Antibody Fv variants against a Rhizobiaceae KTSC domain-containing protein

The starting design was an antibody Fv set against a KTSC domain-containing protein from Rhizobiaceae, of which the sequence here may be a single domain. Every structure and binding outcome below was predicted by computation, and none was measured.

Target: MQAELNSSLFDAAAYDESAERLRLFMKNGQIREFETVPVQVFQQLAGSRSPGQYYIENIRSKFPMFG

Starting design: VH: EVQLQESGAELVRPGTSVKMSCKAAGYTLSDHGTGWVKQRPGHGLEWIGDIDTVISYINYNEKFKGKATLTADTSSSTAYMQLSSLTSEDSALYYCARGFGTRPHIYDYWGQGTLVTVSA VL: DIVMTQSPASLSASVGETVTITCRASENVRRVLTWYQQKQGKSPQLLVYNANRLAEGVPSRFSGSGSGTQFSLKINSLQPEDFGSYYCQHLFGDPFTFGTGTKLEIK

Folding the sequences together gives this model.
Amino acid sequence: MQAELNSSLFDAAAYDESAERLRLFMKNGQIREFETVPVQVFQQLAGSRSPGQYYIENIRSKFPMFG
Amino acid sequence: EVQLQESGAELVRPGTSVKMSCKAAGYTLSDHGTGWVKQRPGHGLEWIGDIDTVISYINYNEKFKGKATLTADTSSSTAYMQLSSLTSEDSALYYCARGFGTRPHIYDYWGQGTLVTVSA
Amino acid sequence: DIVMTQSPASLSASVGETVTITCRASENVRRVLTWYQQKQGKSPQLLVYNANRLAEGVPSRFSGSGSGTQFSLKINSLQPEDFGSYYCQHLFGDPFTFGTGTKLEIK
């Protein structure tokens, strides 16, 4: 699943439901990758009025991070 | 070669402030987070906060809000920490550390530490 | 704050032995946990991140395991360079607290 994000932090998110893996495509060209992310977290990020704030509060320090 | 060079030891009086530096070499400061850690004998390691330069976010341990101020100057490749209203509890070794890859709060390279001694 | 308690606080072992250090979190931290090694008079060094992933250059005799509230660092076939202090740190929510530390000494 993919979403374009209206955010100063990200261009897009990609989510692999079978792997529970979230990838965030940062504005600076880096990719931040998270494991064990429930699909509802991706859906809430994608539907957020403020994806950057949602990320900081609910993703950044809540899941194993790769990248 | 990645290196973080911290500023030299400080001997300061209670009630004053000190600002220490962490010079990044061998990498682009704006591509990594920079964290700060306090170490006192008998108290282990204590996380102060970090700067996530990718998203322009500073994350503080609530215990150190008002005590520590974290900044970064990418043009000089230097991160800074200022400690204010110093007391004897602030006497410690202070490390800066680089975020591992894109992770701002997992630290793969550390400075040598800045020793701060607060003495009346 | 999430309290991270390590055991044992100190441990004596001989070169060639296998040791296990544990880290317990007061709350569920999922797998968002790191291990650091600090040799006497030196800065900490990253060993393990995300509970079970070895950092670059870390020997395979080190392994991390666990999730939730119970974590372990295992060192197979101790080498002279492995003696020092070991700290876990959780990275789940603020503040990112360190464990109480385990000092590994030569017997």
């Amino acid at each position: 699943m993919q979403a374009e994000l209206n955010s100063s932090l990200f261009d897009a998110a990609a989510y692999d439901e079978s792997a529970e893996r979230l990838r965030l495509f940062m504005k600076n060209g880096q990719i931040r990758e998270f494991e064990t992310v429930p699909v509802q977290v991706f859906q809430q990020l994608a539907g957020s009025r403020s994806p950057g704030q949602y990320y900081i509060e609910n993703i950044r320090s809540k899941f194993p991070m790769f990248g | 070669e990645v290196q973080l060079q911290e500023s030299g030891a400080e001997l300061v009086r209670p009630g004053t402030s000190v600002k220490m530096s962490c010079k990044a070499a061998g990498y682009t400061l704006s591509d990594h987070g920079t964290g700060w850690v306090k170490q006192r004998p008998g108290h282990g390691l204590e996380w102060i906060g970090d700067i996530d330069t990718v998203i322009s976010y500073i994350n503080y341990n609530e215990k150190f809000k008002g005590k520590a101020t974290l900044t970064a100057d990418t043009s000089s490749s230097t991160a800074y920490m200022q400690l204010s209203s110093l007391t004897s509890e602030d006497s410690a070794l202070y490390y800066c550390a680089r975020g591992f890859g894109t992770r701002p709060h997992i630290y793969d390279y550390w400075g040598q530490g800045t020793l701060v001694t607060v003495s009346a | 704050d999430i309290v991270m308690t390590q055991s044992p606080a100190s441990l004596s072992a001989s070169v060639g032995e296998t040791v296990t250090i544990t880290c317990r979190a007061s709350e569920n931290v999922r797998r968002v946990l790191t291990w650091y090694q600090q040799k006497q008079g030196k800065s900490p060094q990253l060993l393990v991140y995300n509970a079970n992933r070895l950092a670059e250059g870390v020997p395979s005799r080190f392994s991390g395991s666990g999730s939730g509230t119970q974590f372990s660092l295992k060192i197979n076939s101790l080498q002279p360079e492995d003696f020092g202090s070991y700290y876990c740190q959780h990275l789940f929510g603020d503040p990112f607290t360190f464990g109480t530390g385990t000092k590994l000494e030569i017997k």

Binder residues carry H: for the heavy chain or L: for the light chain, and target residues have no prefix. Numbering is sequential along each chain and follows no antibody scheme. The parent is the best design at the time.

In the starting model, CDR-H2 placed H:Asp50 against Arg60 and H:Asp52 against both Arg32 and Arg60, while H:Val54, H:Ile55 and H:Tyr57 covered a patch formed by Leu9, Met26 and Ile56. CDR-H3 lay between the Gln30–Arg32 strand and the target's C-terminal tail. The light chain followed the stretch from Ser61 to Phe66, with L:Arg31 and L:Arg53 forming salt bridges to Glu35.

1. H:V54I/L:R30K/L:N50V/L:L91P was disfavored by the calculation. No reliable complex emerged, so there were no new contacts to read. In the parent, H:Val54 had rested on Met26 and Arg32, and L:Arg30 and L:Asn50 had hydrogen-bonded to the backbone of Lys62 and Met65, respectively. Valine cannot make a side-chain hydrogen bond, and proline may have distorted CDR-L3, but no single cause could be separated.

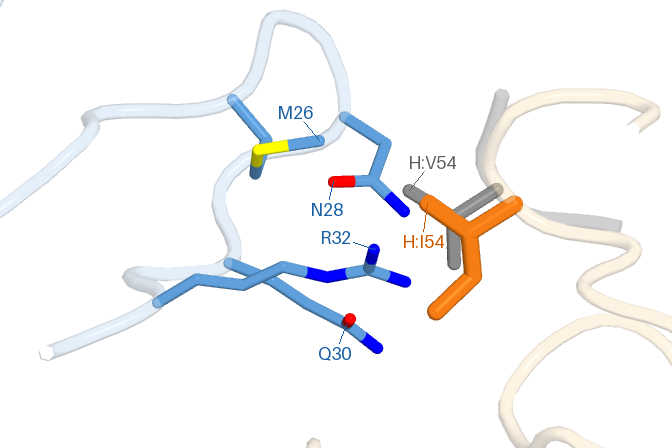
H:V54I near Met26, Gln30 and Arg32, with the old side chain gray, the new one orange and target residues blue. Here and below, any dashes link polar atoms that lie close in one sampled model; the text counts only contacts that most of the models share.

2. With H:H105G/L:N50K/L:F92M, the calculation again favored the parent. L:Lys50 gained a salt bridge to Glu35 but gave up the asparagine's bond to Met65 and its contact with Pro64. H:Gly105 lost the histidine's contact with Arg60, and L:Met92 only grazed Lys62, where phenylalanine had packed. H:Val54 also came away from Met26 and Arg32. The new charge pair apparently did not repay the lost fit.

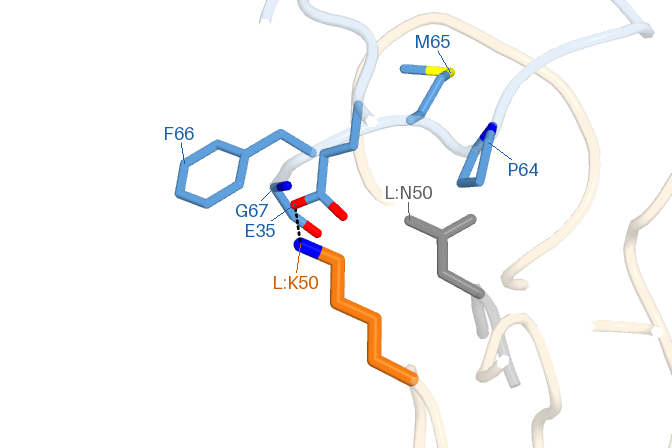
L:N50K with Glu35 and the stretch from Pro64 to Gly67.

3. L:G93Y, made alone, was strongly disfavored, and the Fv could no longer be placed with confidence. This CDR-L3 glycine had formed a main-chain hydrogen bond with the backbone of Ser61. So close an approach probably left no room for a ring, or needed a backbone shape that glycine adopts most easily.

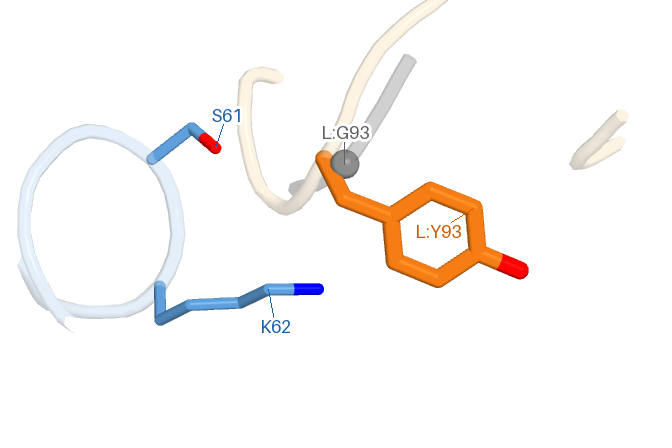
L:G93Y laid onto the parent's pose, beside Ser61 and Lys62.

4. For H:D52Y/L:Y49H/L:L91Y/L:G93V the calculation was strongly unfavorable and gave no dependable binding mode. Tyrosine removed the charge with which H:Asp52 had held Arg32 and Arg60, and L:Gly93 again acquired a side chain. Either might have sufficed, which left little to learn about L:Tyr49, previously against Phe66, or the marginal contact of L:Leu91.

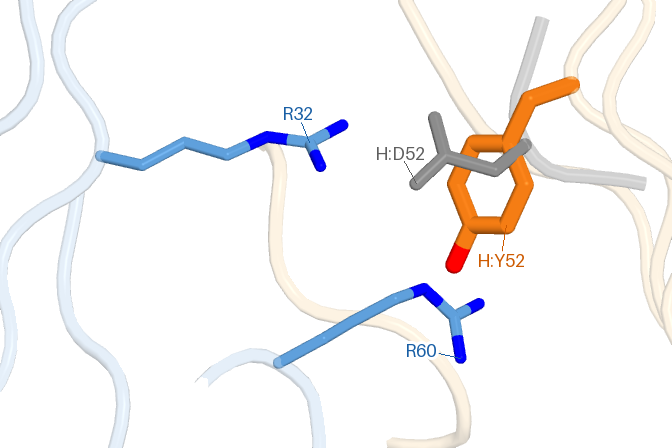
H:D52Y overlaid on the parent's pose, with Arg32 and Arg60.

5. The single substitution H:R103M was favored by the calculation and became the parent. Methionine kept the CDR-H3 arginine's packing against Met65 and Phe66 but lost its hydrogen bonds to the backbone of Met65 and Gly67. H:His105 also loosened from Arg60. The contacts alone did not explain the gain, though an uncharged side chain may have been easier to accommodate beside these nonpolar residues.

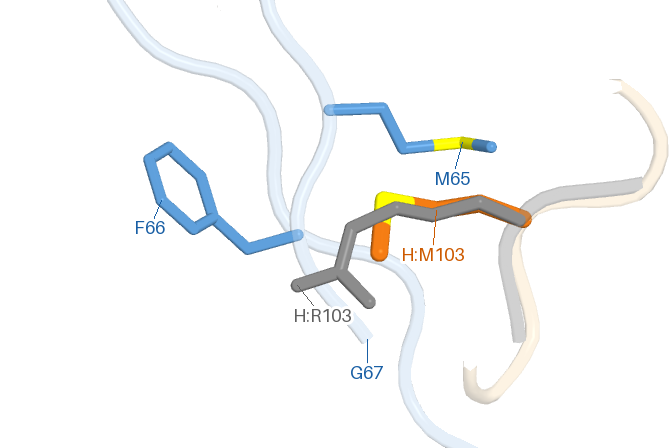
H:R103M next to Met65, Phe66 and Gly67.

6. H:D52W/H:I55R/L:R30Y/L:R53D was heavily disfavored, with no credible complex. The substitutions removed the acid facing Arg32, put a charge where H:Ile55 had met Leu9 and Ile56, and replaced the arginine bonded to the Lys62 backbone. They also turned L:Arg53, a partner of Glu35, into a like charge. Any of these could have contributed.

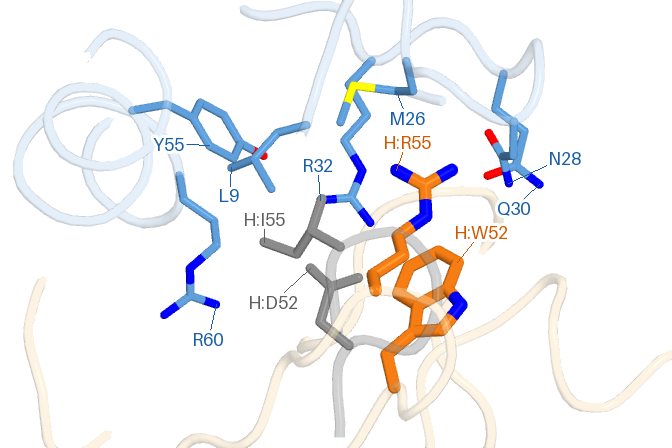
H:I55R/H:D52W laid onto the parent's pose, near Leu9, Met26, Arg32 and Arg60.

7. H:M103S/H:H105Y/L:V32L was favored over the parent, and all its substitutions were carried forward. H:Tyr105 packed against Arg60 and Ser61 and hydrogen-bonded to the Ser61 backbone, where histidine had only brushed Arg60. L:Leu32 extended the valine's coverage of Phe63 and Pro64 to Ser61 and Lys62. H:Ser103 kept Met65 but released Phe66, as did L:Tyr49, while H:Asn59 gained contact with Arg60. A closer fit along the Arg60–Pro64 loop was a plausible reason, though the credit could not be divided.

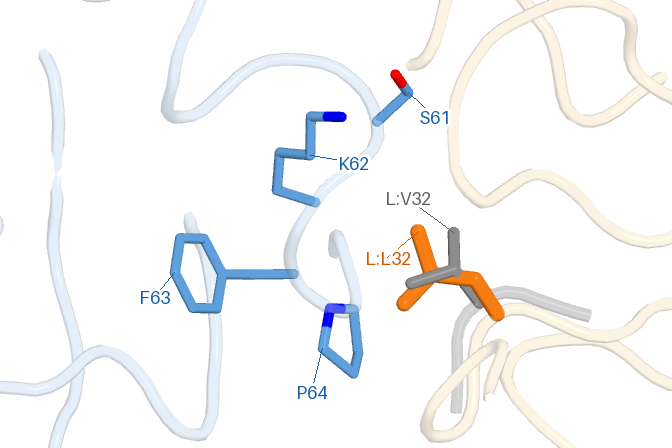
L:V32L against Ser61, Lys62, Phe63 and Pro64.

8. H:D31N/H:T102W/L:R30K/L:L91E was also favored by the calculation and supplied the next parent. H:Trp102 spread across Gln30, Arg32, Phe34 and Met65, whereas threonine had touched Gln30 and made a backbone hydrogen bond to Arg32. H:Asn31 and L:Lys30 kept their predecessors' bonds to Gln30 and Lys62, and L:Glu91 remained peripheral. Nearby, H:Phe100 shifted onto Met65 and L:Tyr49 bonded to the Gly67 backbone. The broad indole ring, linking strand and tail, was the likeliest contributor but was not introduced alone.

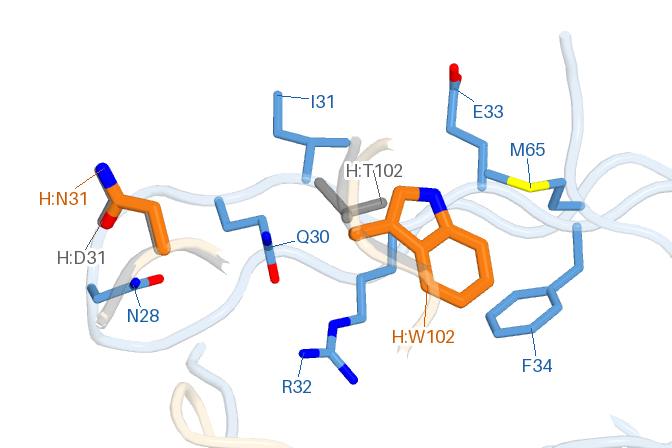
H:T102W/H:D31N with Gln30, Arg32, Phe34 and Met65.

9. On its own, L:L32N was disfavored. Asparagine still faced Ser61 through Pro64, but only skimmed the residues that leucine had packed against. Since the side chains are similar in size, this suggested that the CDR-L1 position needed a nonpolar surface to match the loop.

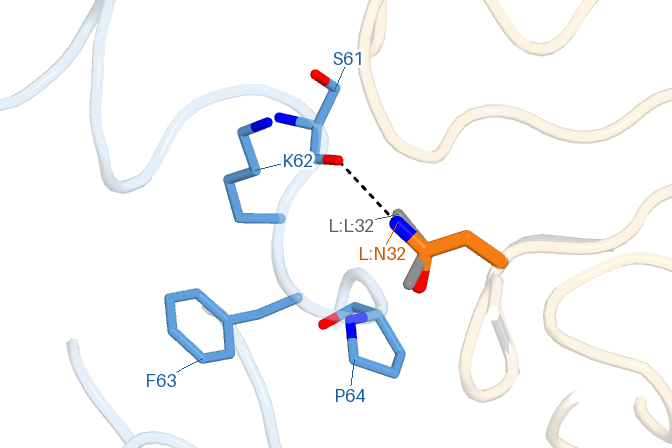
L:L32N beside the loop from Ser61 to Pro64.

10. Another single change, H:W102E, was strongly disfavored and left the complex uncertain. The tryptophan's packing on Gln30, Arg32, Phe34 and Met65 had no evident replacement, despite the positive charge of Arg32. Uncharged threonine had supported a pose earlier, so placing an acid beside Phe34 and Met65 probably added to the cost of losing the ring.

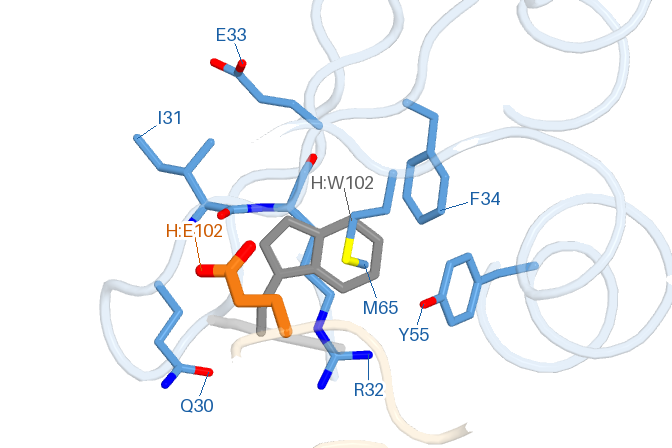
H:W102E among Gln30, Arg32, Phe34 and Met65.

11. H:D52S fell far behind the parent in the calculation, without a trustworthy pose. The aspartate had formed a salt bridge with Arg32. Serine is small and polar, so crowding was an unlikely explanation. Together with the earlier aromatic replacements, this pointed to a need for the negative charge.

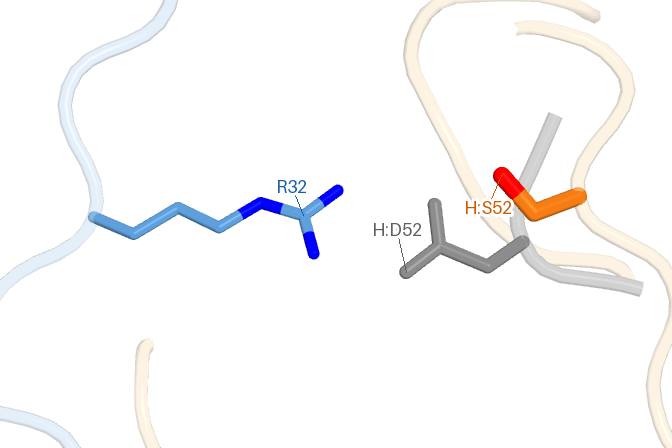
H:D52S superimposed on the parent's pose, facing Arg32.

12. H:N31S/H:V54R/H:I106S/L:Y49R was strongly disfavored, and no arrangement was predicted with confidence. In the parent, H:Asn31 and H:Val54 had contacted Gln30, H:Ile106 had grazed Met65, and L:Tyr49 had held Gly67. H:Arg54 may have been repelled by nearby Arg32, but the individual effects were unresolved.

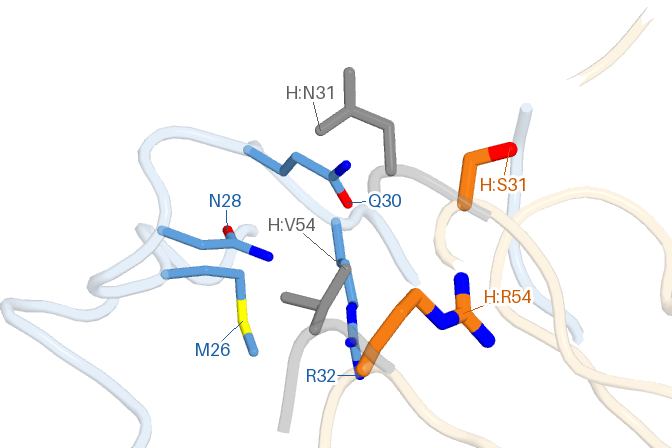
H:V54R/H:N31S near Met26, Asn28, Gln30 and Arg32.

13. H:P104D/L:N50Y/L:R53Y was disfavored by a wide margin. Some contacts looked better: H:Asp104 formed a salt bridge to Arg60, which proline had hardly reached, and L:Tyr50 kept the Met65 bond while adding packing on Met65 and Phe66. However, L:Tyr53 lost the arginine's links to Glu35 and Gly67. H:Trp102 also left Phe34, H:Phe100 left Met65, and H:Asn31 lost its bond to Gln30. Removing the proline may have unsettled CDR-H3.

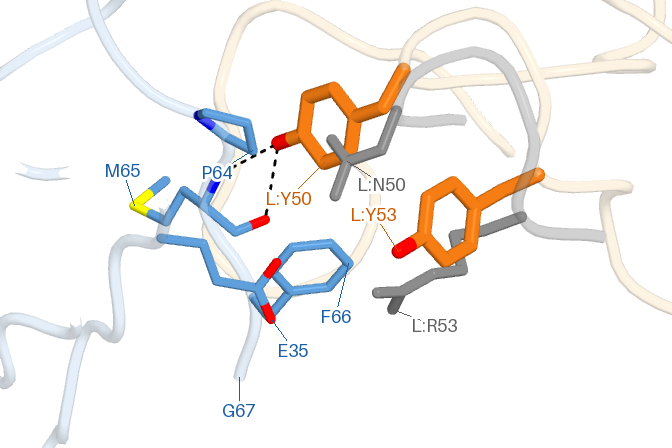
L:N50Y/L:R53Y with Glu35 and Pro64 through Gly67.

14. On L:K30R/L:R31Y/L:E91Y, the calculation came down strongly in favor of the parent. The restored L:Arg30 kept the Lys62 bond and added contacts with Thr36 and Phe63, while L:Tyr91 stayed marginal. L:Tyr31, however, lost the salt bridge to Glu35 and most of the contact with Pro64. H:Tyr105 also lost its bond to Ser61, and L:Leu32 drew back from that residue. As in variant 13, removing a partner of Glu35 accompanied a large setback, although neither variant isolated it.

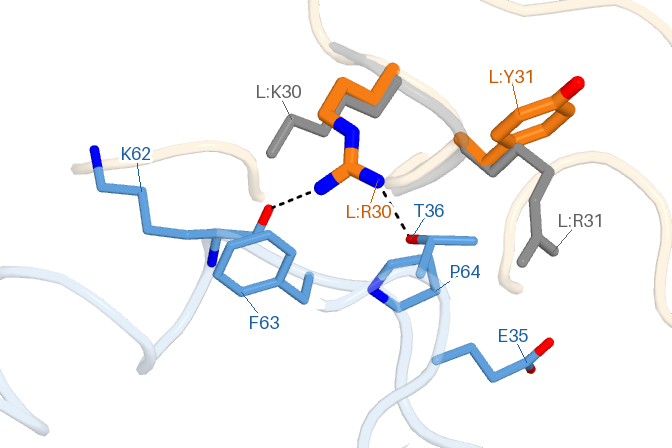
L:K30R/L:R31Y near Glu35, Thr36, Lys62, Phe63 and Pro64.

15. H:Y57W/H:F100I/H:W102D was strongly disfavored and produced no convincing complex. The acid at H:102 echoed variant 10 and may have been enough to account for this. Its effect masked any from enlarging H:Tyr57, which had lain on Ile56 and Arg60, or from removing the H:Phe100 ring beside Met65.

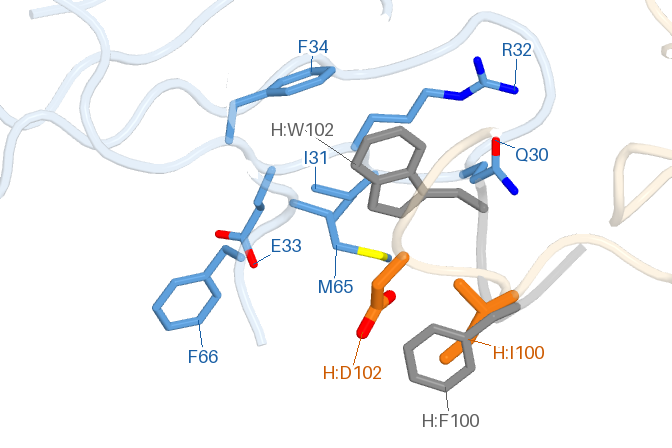
H:W102D/H:F100I laid onto the parent's pose, with Gln30, Arg32, Phe34 and Met65.

16. H:I55N/H:Y57I/L:G93E was also sharply disfavored, its placement unresolved. A polar amide replaced the isoleucine on Leu9, and the ring against Ile56 and Arg60 was removed. L:Gly93, whose backbone had bonded to Ser61, again gained a side chain, which had so far always coincided with loss of the pose.

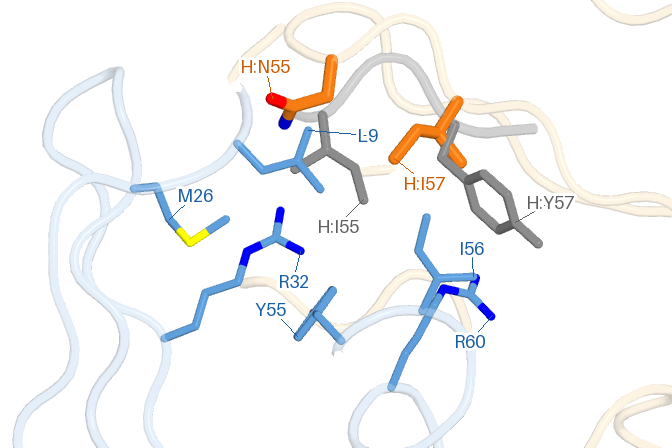
H:I55N/H:Y57I overlaid on the parent's pose, near Leu9, Ile56 and Arg60.

17. H:I55L/H:W102F/H:Y105W/L:N50R was strongly disfavored by the calculation, with no reliable pose. The heavy-chain changes were conservative, yet they reshaped the side chain on Leu9, shrank the ring between Arg32 and Met65, and removed the tyrosine bonded to Ser61. Arginine also replaced the compact asparagine bonded to Met65. Which change mattered most remained unknown.

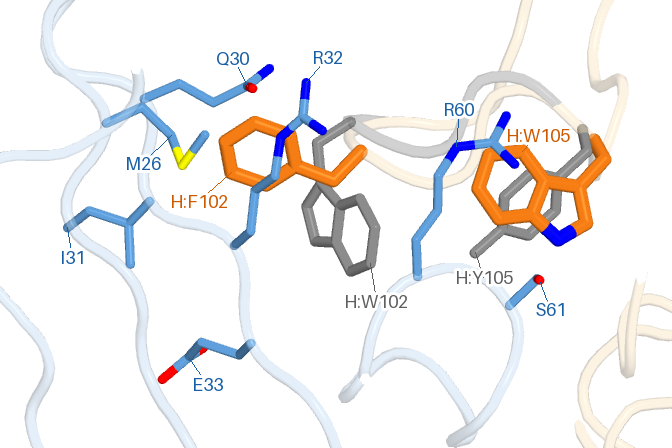
H:W102F/H:Y105W with Gln30, Arg32, Arg60 and Ser61.

The best design overall was variant 8, which differed from the start by H:D31N/H:T102W/H:R103S/H:H105Y/L:R30K/L:V32L/L:L91E. The calculation strongly favored it over the starting design and modelled its interface with confidence.

Final design: VH: EVQLQESGAELVRPGTSVKMSCKAAGYTLSNHGTGWVKQRPGHGLEWIGDIDTVISYINYNEKFKGKATLTADTSSSTAYMQLSSLTSEDSALYYCARGFGWSPYIYDYWGQGTLVTVSA VL: DIVMTQSPASLSASVGETVTITCRASENVKRLLTWYQQKQGKSPQLLVYNANRLAEGVPSRFSGSGSGTQFSLKINSLQPEDFGSYYCQHEFGDPFTFGTGTKLEIK

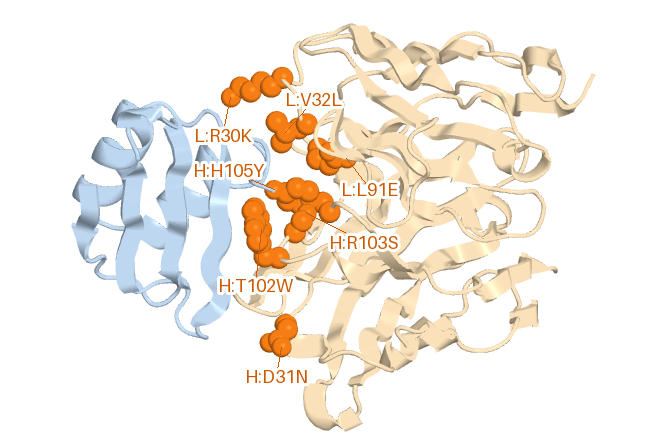
The final complex, with the target pale blue, the binder pale orange and side chains that differ from the start as orange spheres.

On the evidence of single substitutions, the predictions favored an acid at H:52 facing Arg32, tryptophan over glutamate at H:102 between the strand and Met65, and nonpolar leucine at L:32 along Ser61–Pro64. They also favored glycine at L:93 against the Ser61 backbone, and an uncharged residue over arginine at H:103.

With less direct support, they favored tyrosine at H:105 on Arg60 and Ser61, arginines at L:31 and L:53 for Glu35, and a compact hydrogen-bonding residue at L:50 for the Met65 backbone. Nonpolar H:Ile55 on Leu9 and aromatic H:Tyr57 on Ile56 and Arg60 belonged in the same group. H:Asp50 paired with Arg60 in both the starting and final models but was never varied.

The changes to avoid, according to the predictions, were neutralizing H:52, putting an acid at H:102, making L:32 polar and adding a side chain at L:93. New salt bridges to Glu35 or Arg60 did not improve predicted binding when existing packing and hydrogen bonds were lost alongside them.